Side-chain requirements of a nanobody interface with a bacterial DUF2442 domain-containing protein

The target was a bacterial DUF2442 domain-containing protein, or possibly one domain of it, with the sequence: MTRVSSPSPVFVKALENYRLFLRFDNQEERIFDVTPYLKDTFFASLANPVIFNTVKTNGLTVEWMGNIDICPDELYENSKPL

The starting binder was a 118-residue nanobody with the sequence: QVQLVESGGGLVRPGGSLRLSCAASGSTYTIDLFGWYRQAPGKQRELVARINIVDTTNYADSVKGRFTISRDNAKNAVYLQMNSLKPEDTAVYYCNAVIVTRVVDNYWGQGTQVTVSS

A model of the two together, with the target as the first chain:
């Protein structure tokens, strides 16, 4: 079976309450809630707004300062459409 | 408990203009997506225009070039400037606001009548 990859983010903006606005390469616009991830040690530094606001797309997913990123499938599948 | 209040509807002659306004109260957060929808008698409600939190807009083909959606985040308000109005634009116009957190919350206004008639 050949797996179809998730759409990739082409634009990201940090919103209030640890949310991300995302536009994907399939033209979908979605909101991703980062809050559930903040309890994980790997993501805990994102609770700092200065770090949270460094988010950018890298063409496959989003990444923050400190080499923090989210699995591309999780980013798409756990976001909600607008 | 977000409440949406529309204003600016009325009766106008073909070729005229109206400006609709919708203010969202009861929200401490910026609205993620505003939309204007309309429903004529005997028809399904249809999207007219929408504007998201980064000011990207989309319009129904039937209104492109005549209608302009805009928002004012300080007032948590959305506007629809309607120019070159046609009888086919006659409908009740509804404001829609979307906030996405753990869930998607949709809020609707009660609607404002726009009538384009000689």
């Amino acid at each position: 079976m050949t797996r179809v990859s998730s759409p990739s983010p082409v634009f990201v903006k940090a919103l209030e309450n640890y949310r991300l606005f995302l536009r994907f390469d399939n033209q979908e616009e979605r909101i991703f809630d980062v809050t559930p991830y903040l309890k994980d040690t790997f993501f805990a530094s994102l609770a700092n707004p200065v770090i949270f606001n460094t988010v950018k797309t890298n063409g496959l997913t989003v990444e923050w300062m400190g080499n923090i990123d989210i699995c591309p499938d999780e980013l798409y599948e756990n976001s909600k459409p607008l | 408990q977000v409440q949406l209040v529309e204003s600016g509807g009325g009766l106008v002659r073909p070729g005229g203009s109206l400006r609709l306004s919708c203010a969202a109260s009861g929200s401490t957060y910026t609205i993620d997506l505003f939309g204007w929808y309309r429903q004529a008698p005997g028809k399904q409600r249809e999207l007219v225009a929408r504007i998201n939190i980064v000011d990207t807009t989309n319009y129904a083909d039937s209104v492109k070039g005549r209608f302009t959606i805009s928002r004012d985040n300080a007032k948590n308000a959305v506007y629809l400037q309607m120019n070159s109005l046609k009888p086919e634009d006659t409908a009740v116009y509804y404001c829609n606001a979307v906030i996405v957190t753990r869930v998607v919350d949709n809020y609707w206004g009660q609607g404002t009548q726009v009538t384009v008639s000689s």

Residues were numbered sequentially along each chain, not by an antibody convention. The target site comprised strand residues Phe11, Lys13, Leu15, Glu16, Arg19, Phe21, Arg23, Glu29, Ile31 and Asp33, together with loop residues Asn17, Lys80, Pro81 and Leu82. The nanobody met it with all three complementarity-determining regions (CDRs). All structures were models, and all effects on binding were predicted from them rather than measured. Each variant carried mutations in the binder and was compared with its parent sequence, the best design at that point.

(1) When Asn52Met was introduced into CDR2, predicted binding declined sharply. Asn52 had rested against target Phe21 and hydrogen-bonded to target Glu29. The variant could not be placed reliably on the target, so its contacts were unknown, but the longer methionine, lacking a hydrogen-bond donor, probably suited this partly polar spot poorly.

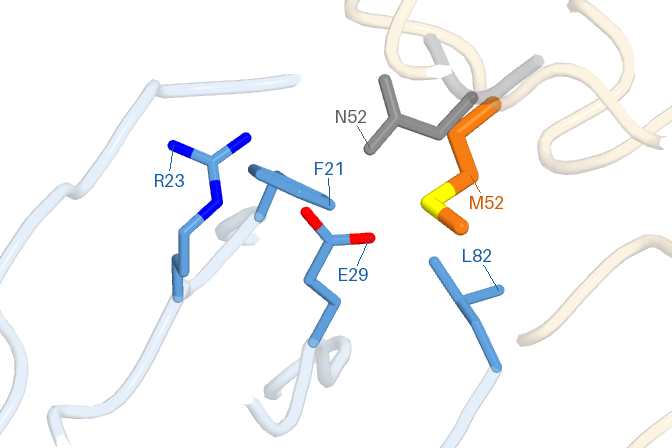
Asn52Met is shown with the old side chain in gray, the new one in orange, and target Phe21, Arg23, Glu29 and Leu82 in blue. The close-ups each come from a single predicted structure, whose polar contacts are dashed; the discussion ignores those that don't recur across predictions.

(2) Once Tyr29Phe and Asp32Val in CDR1 and Asn52Ala and Thr56Ile in CDR2 were made, the binder was expected to grip the target far more loosely. In the parent sequence, Tyr29 lay against target Asn17, Asp32 formed a salt bridge with target Arg19, and Asn52 and Thr56 hydrogen-bonded to target Glu29 and Arg23, respectively. No dependable complex emerged for the variant. Removing so many polar groups was a plausible cause, although no single mutation could be blamed.

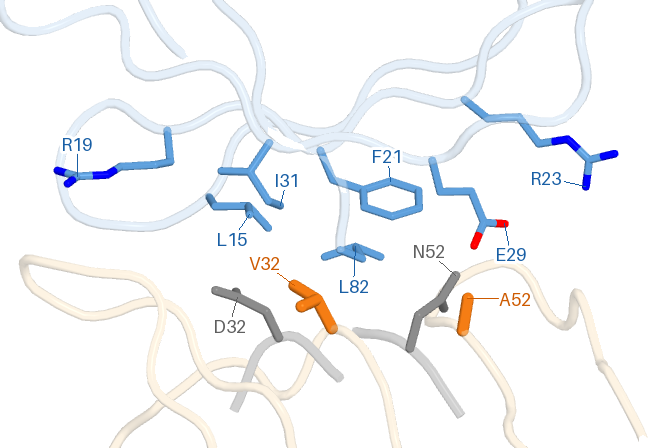
Asp32Val and Asn52Ala are shown with target residues including Arg19, Phe21, Arg23 and Glu29.

(3) Set against the parent sequence, the Asp32Ser variant was predicted to bind much more weakly. Its position on the target was uncertain. Serine kept this CDR1 site polar but was shorter and uncharged, suggesting that polarity alone could not replace the salt bridge to target Arg19.

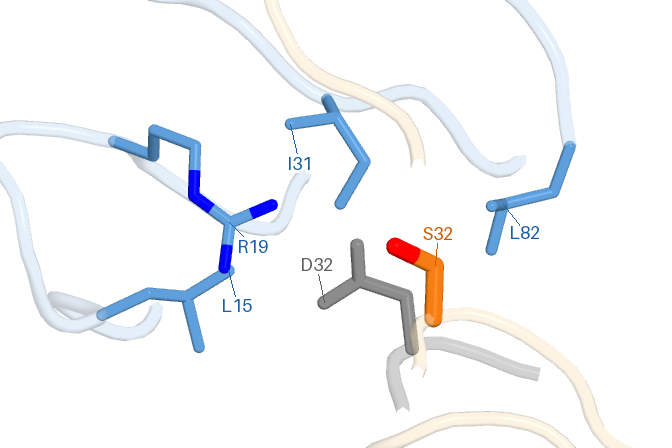
Asp32Ser is shown beside target Leu15, Arg19, Ile31 and Leu82.

(4) Val104Trp, in CDR3, was computed to be unfavorable for binding. Valine had packed against target Lys80, whereas tryptophan lay on target Pro81 and Leu82. In CDR2, Thr56 gained packing and a hydrogen bond with target Glu29, while Val54 lost contact with target Phe11. The bulky ring may therefore have shifted the binder as a whole.

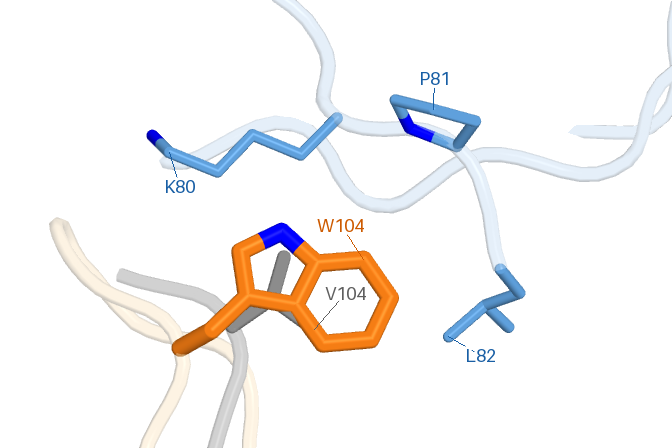
Val104Trp is shown beside target Lys80, Pro81 and Leu82.

(5) Predicted affinity following Val103Tyr, in CDR3, turned out essentially unchanged. Valine had only grazed target Lys80, and tyrosine found no lasting partner, as would fit a position at the margin of the interface. The starting design remained the parent sequence.

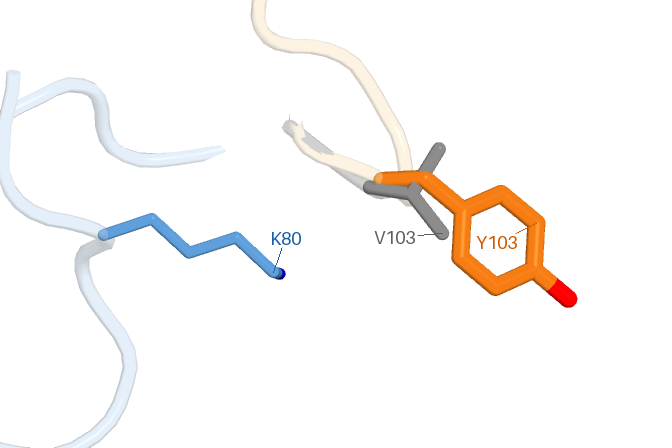
Val103Tyr is shown with target Lys80.

(6) When Tyr29Leu was introduced into CDR1, predicted binding improved. Tyrosine had packed against target Asn17, whereas leucine reached both Glu16 and Asn17, and binder Asp32 gained contact with target Ile31. The smaller aliphatic side chain may have let the loop settle closer. This variant became the parent sequence.

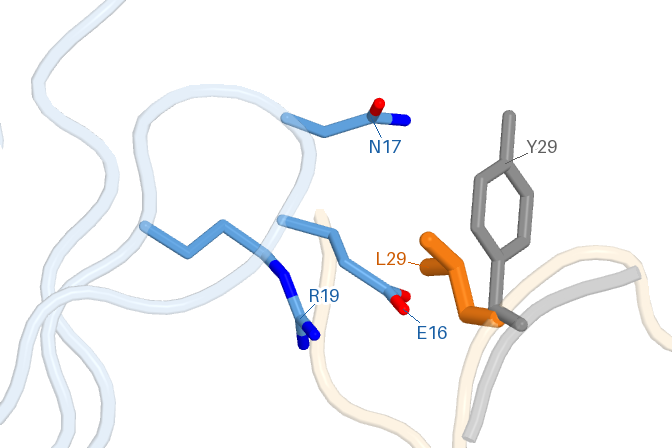
Tyr29Leu is shown beside target Glu16, Asn17 and Arg19.

(7) Once Thr28Arg and Leu33Ala in CDR1 and Val100Gln and Val103Gln in CDR3 were made, the modelled grip was far looser. Position 28 lost its faint contact with target Glu16, Ala33 still met target Leu82, and Gln103 only brushed target Lys80. Gln100 kept valine's backbone hydrogen bond to target Arg19 and its packing with target Ile31 and Lys80, adding a hydrogen bond to the Lys80 backbone. Elsewhere in the binder, Thr56 engaged target Glu29, but Val54 and Val104 parted from target Lys13 and Lys80, respectively. The new polar contacts apparently failed to offset poorer packing, though the individual effects could not be separated.

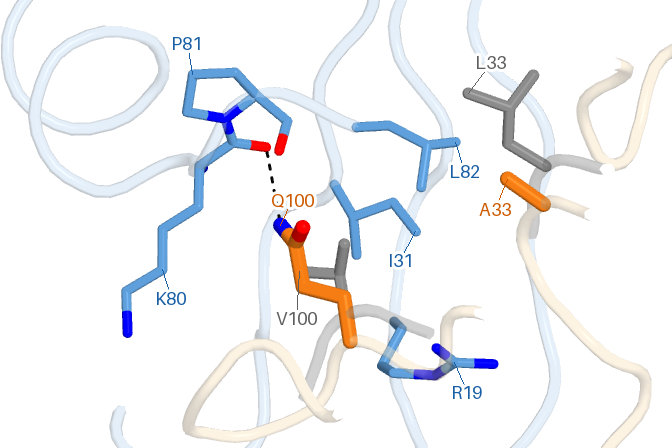
Val100Gln and Leu33Ala are shown with target Arg19, Ile31, Lys80, Pro81 and Leu82.

(8) Compared with the parent sequence, the Thr30Tyr variant was predicted to bind more weakly. This CDR1 threonine had hydrogen-bonded to target Glu16 through both backbone and side chain. Tyrosine kept only the backbone bond, presumably because its hydroxyl lay too far out, and binder Val54 lost its packing against target Lys13.

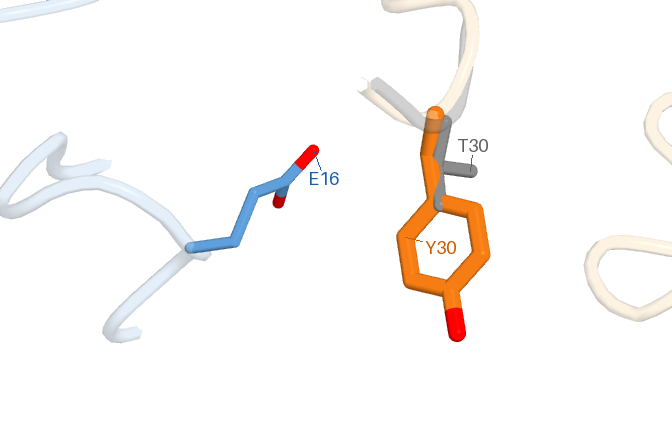
Thr30Tyr is shown beside target Glu16.

(9) Thr56Trp, in CDR2, was computed to be favorable for binding. In the parent sequence, threonine only skimmed target Arg23 and Glu29, whereas tryptophan packed against target Phe11, Phe21 and Arg23. A broad indole ring suits both aromatic neighbors and arginine, which probably outweighed the loss of the side-chain bond from binder Thr30 to target Glu16. Trp56 was carried forward with Leu29.

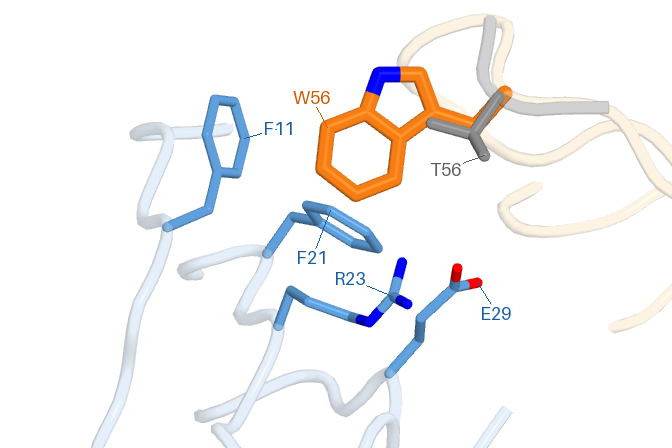
Thr56Trp is shown beside target Phe11, Phe21, Arg23 and Glu29.

(10) Predicted affinity following Asp55Gly in CDR2 and Arg102Lys, Val103Thr and Val104Lys in CDR3 turned out higher. Position 55 had no stable target contact before or after, and Thr103 only brushed target Lys80. Lys102 formed a backbone hydrogen bond to that lysine, which Arg102 had scarcely reached in the parent sequence. Lys104 exchanged valine's packing against target Lys80 for contact with target Leu82 and a hydrogen bond to the backbone of target Pro81, a pairing suited to a long chain with an amine tip. Binder Leu29 also firmed its contact with target Asn17, and binder Thr30 recovered its side-chain bond to target Glu16. No mutation could be credited alone, and all four entered the parent sequence.

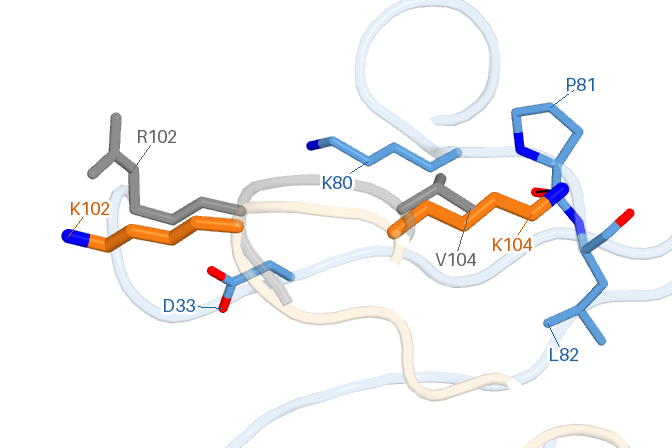
Val104Lys and Arg102Lys are shown with target Asp33, Lys80, Pro81 and Leu82.

(11) When Asp32Ala was introduced into CDR1, predicted binding fell steeply. The salt bridge to target Arg19 and the packing against target Ile31 gave way to a slight touch on target Leu82. New contacts from binder Leu29 to target Arg19 and from binder Lys104 to target Pro81 did not compensate. Together with Asp32Ser, this pointed to the carboxylate as the important feature.

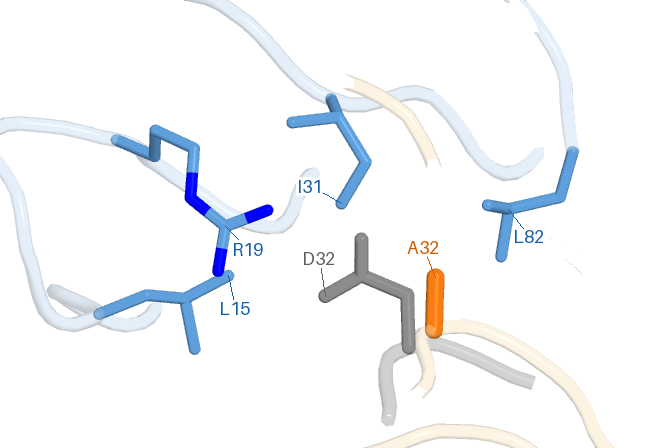
Asp32Ala is shown beside target Leu15, Arg19, Ile31 and Leu82.

(12) Once Ile53Phe was made in CDR2, the binder was expected to hold the target far less tightly. Isoleucine had packed against target Leu15 and Phe21, while phenylalanine kept Leu15 but traded Phe21 for target Lys13. In CDR1, Leu29 and Asp32 lost their packing with target Asn17 and Ile31, respectively. The ring was probably too bulky to fit without disturbing the neighboring loop.

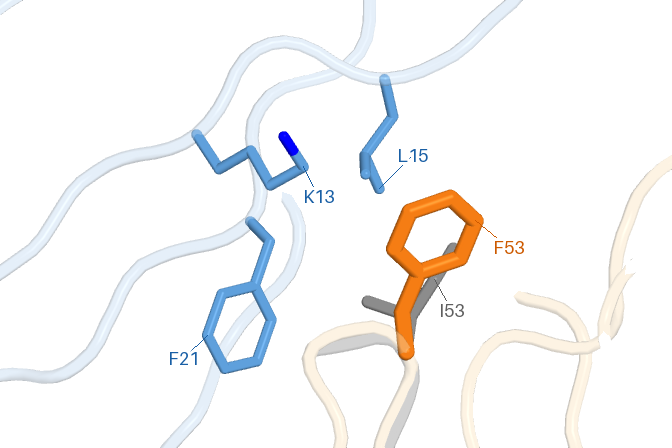
Ile53Phe is shown beside target Lys13, Leu15 and Phe21.

(13) Relative to the parent sequence, the Trp56Leu variant was predicted to bind more weakly. Leucine gave up this CDR2 position's packing against target Phe11, Phe21 and Arg23 and, like the earlier threonine, only skimmed target Arg23 and Glu29. Hydrophobicity without the reach and flat face of tryptophan seemed insufficient.

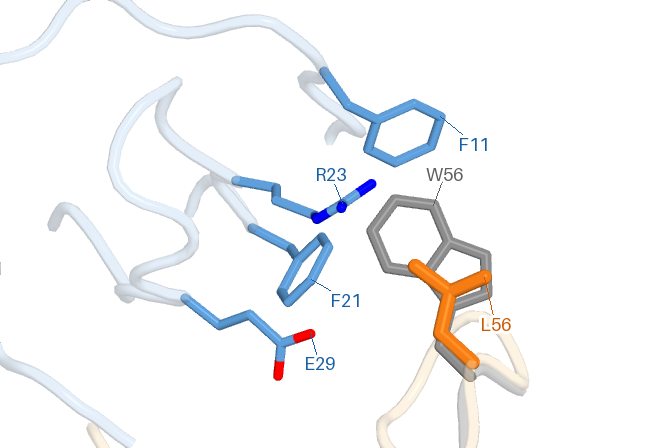
Trp56Leu is shown beside target Phe11, Phe21, Arg23 and Glu29.

(14) The combination of Leu29Phe and Leu33Thr in CDR1, Ile53Val in CDR2 and Val100Leu in CDR3 was computed to be strongly unfavorable. Phe29 kept target Asn17 but lost Glu16, and Thr33 retained little of leucine's contact with target Leu82. Val53 and Leu100 preserved their predecessors' partners, with Leu100 also reaching target Leu82. However, binder Lys104 lost its hold on target Pro81 and Leu82, and binder Asp32 no longer packed against target Ile31. Rearrangement around the end of the target chain may have contributed, but no single cause was isolated.

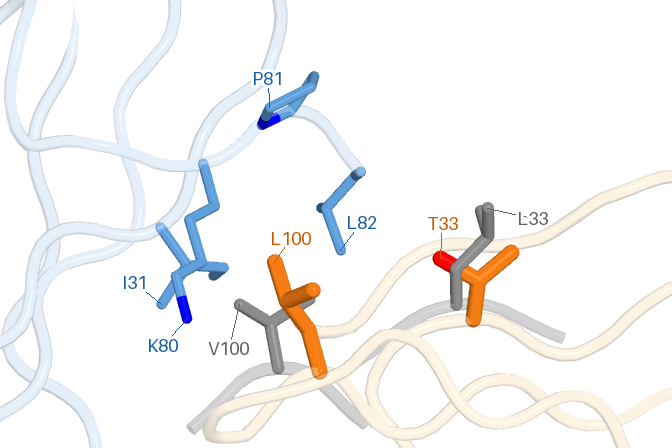
Val100Leu and Leu33Thr are shown with target Ile31, Lys80, Pro81 and Leu82.

(15) Predicted affinity following Thr28Arg in CDR1, Ile53Leu in CDR2 and Lys102Trp and Lys104Trp in CDR3 turned out far lower. Previously, Thr28 had grazed target Glu16, Ile53 had lain against target Leu15 and Phe21, and the lysines had engaged target Lys80 to Leu82. The variant adopted no trustworthy binding orientation, so contacts could not explain the loss, and crowding by the tryptophans remained a conjecture.

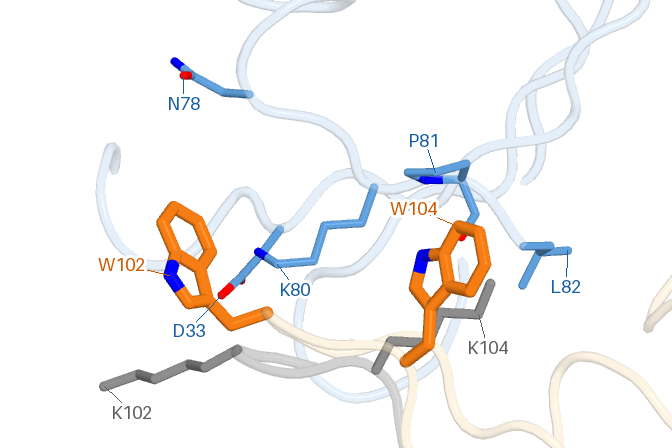
Lys104Trp and Lys102Trp are shown near target Asp33, Asn78, Lys80, Pro81 and Leu82, with the variant superimposed on the earlier design's pose.

(16) When Thr101Val was introduced into CDR3, predicted binding held about steady. Threonine had lightly touched target Arg19 and Lys80, and valine made similarly faint contact with target Asn17, Arg19 and Asp33. The hydroxyl appeared to contribute little, and the parent sequence was retained.

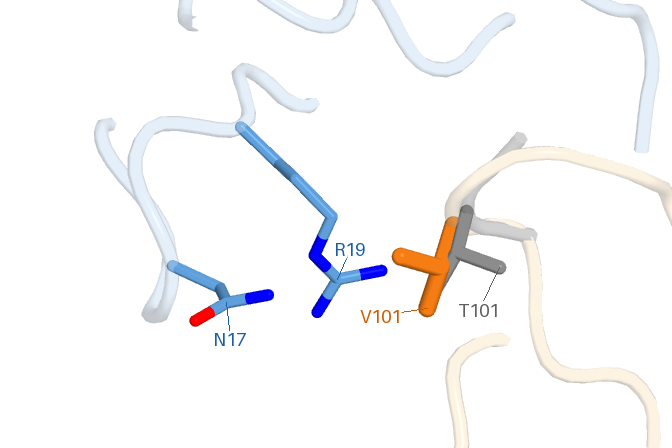
Thr101Val is shown beside target Asn17 and Arg19.

(17) Once Lys102Gly was made in CDR3, the binder was expected to grip about as tightly as the parent sequence. The hydrogen bond to target Lys80 came from the binder's backbone and survived removal of the side chain, which likely explained the tolerance. The mutation was not adopted.

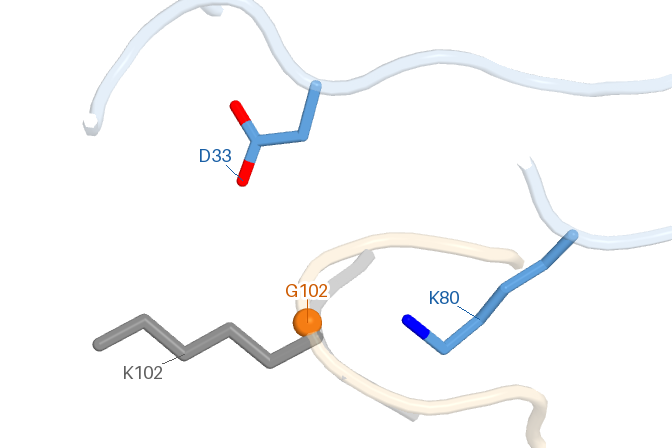
Lys102Gly is shown beside target Asp33 and Lys80.

The best design overall was variant 10, carrying Tyr29Leu, Asp55Gly, Thr56Trp, Arg102Lys, Val103Thr and Val104Lys. Its interface was modelled with confidence, and it was predicted to bind far better than the starting nanobody.

Its sequence was: QVQLVESGGGLVRPGGSLRLSCAASGSTLTIDLFGWYRQAPGKQRELVARINIVGWTNYADSVKGRFTISRDNAKNAVYLQMNSLKPEDTAVYYCNAVIVTKTKDNYWGQGTQVTVSS

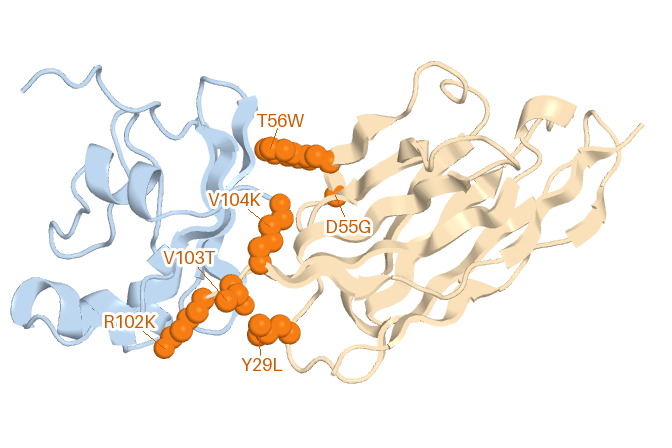
The final complex is shown with the target in pale blue, the binder in pale orange and the side chains that differ from the start as orange spheres.

In CDR1, the predictions favored an aspartate at binder position 32 opposite target Arg19, where both serine and alanine were very costly. They preferred leucine to tyrosine at position 29, beside target Glu16 and Asn17, and threonine to tyrosine at position 30, where a short hydroxyl side chain could bond to target Glu16. In CDR2, they favored a fitted cover for the patch formed by target Phe11, Leu15 and Phe21. This meant an asparagine at binder position 52 that also bonded to target Glu29, a branched aliphatic isoleucine at 53 and a large aromatic tryptophan at 56. Binder Val54 shared this patch but was never varied.

In CDR3, the favored design made backbone hydrogen bonds from positions 100 and 102 to target Arg19 and Lys80, and the substitutions tried singly at binder positions 101 to 103 mattered little. Binder Leu33, Val100 and Lys104 surrounded the end of the target chain, although support for these side chains came only from combined mutations. Above all, the predictions argued against removing the charge at binder position 32, placing methionine at 52, shrinking Trp56, or introducing the aromatic side chains tried at 30, 53 and 104. Added bulk helped on its own only at position 56, where the target offered aromatic surface that smaller residues did not reach.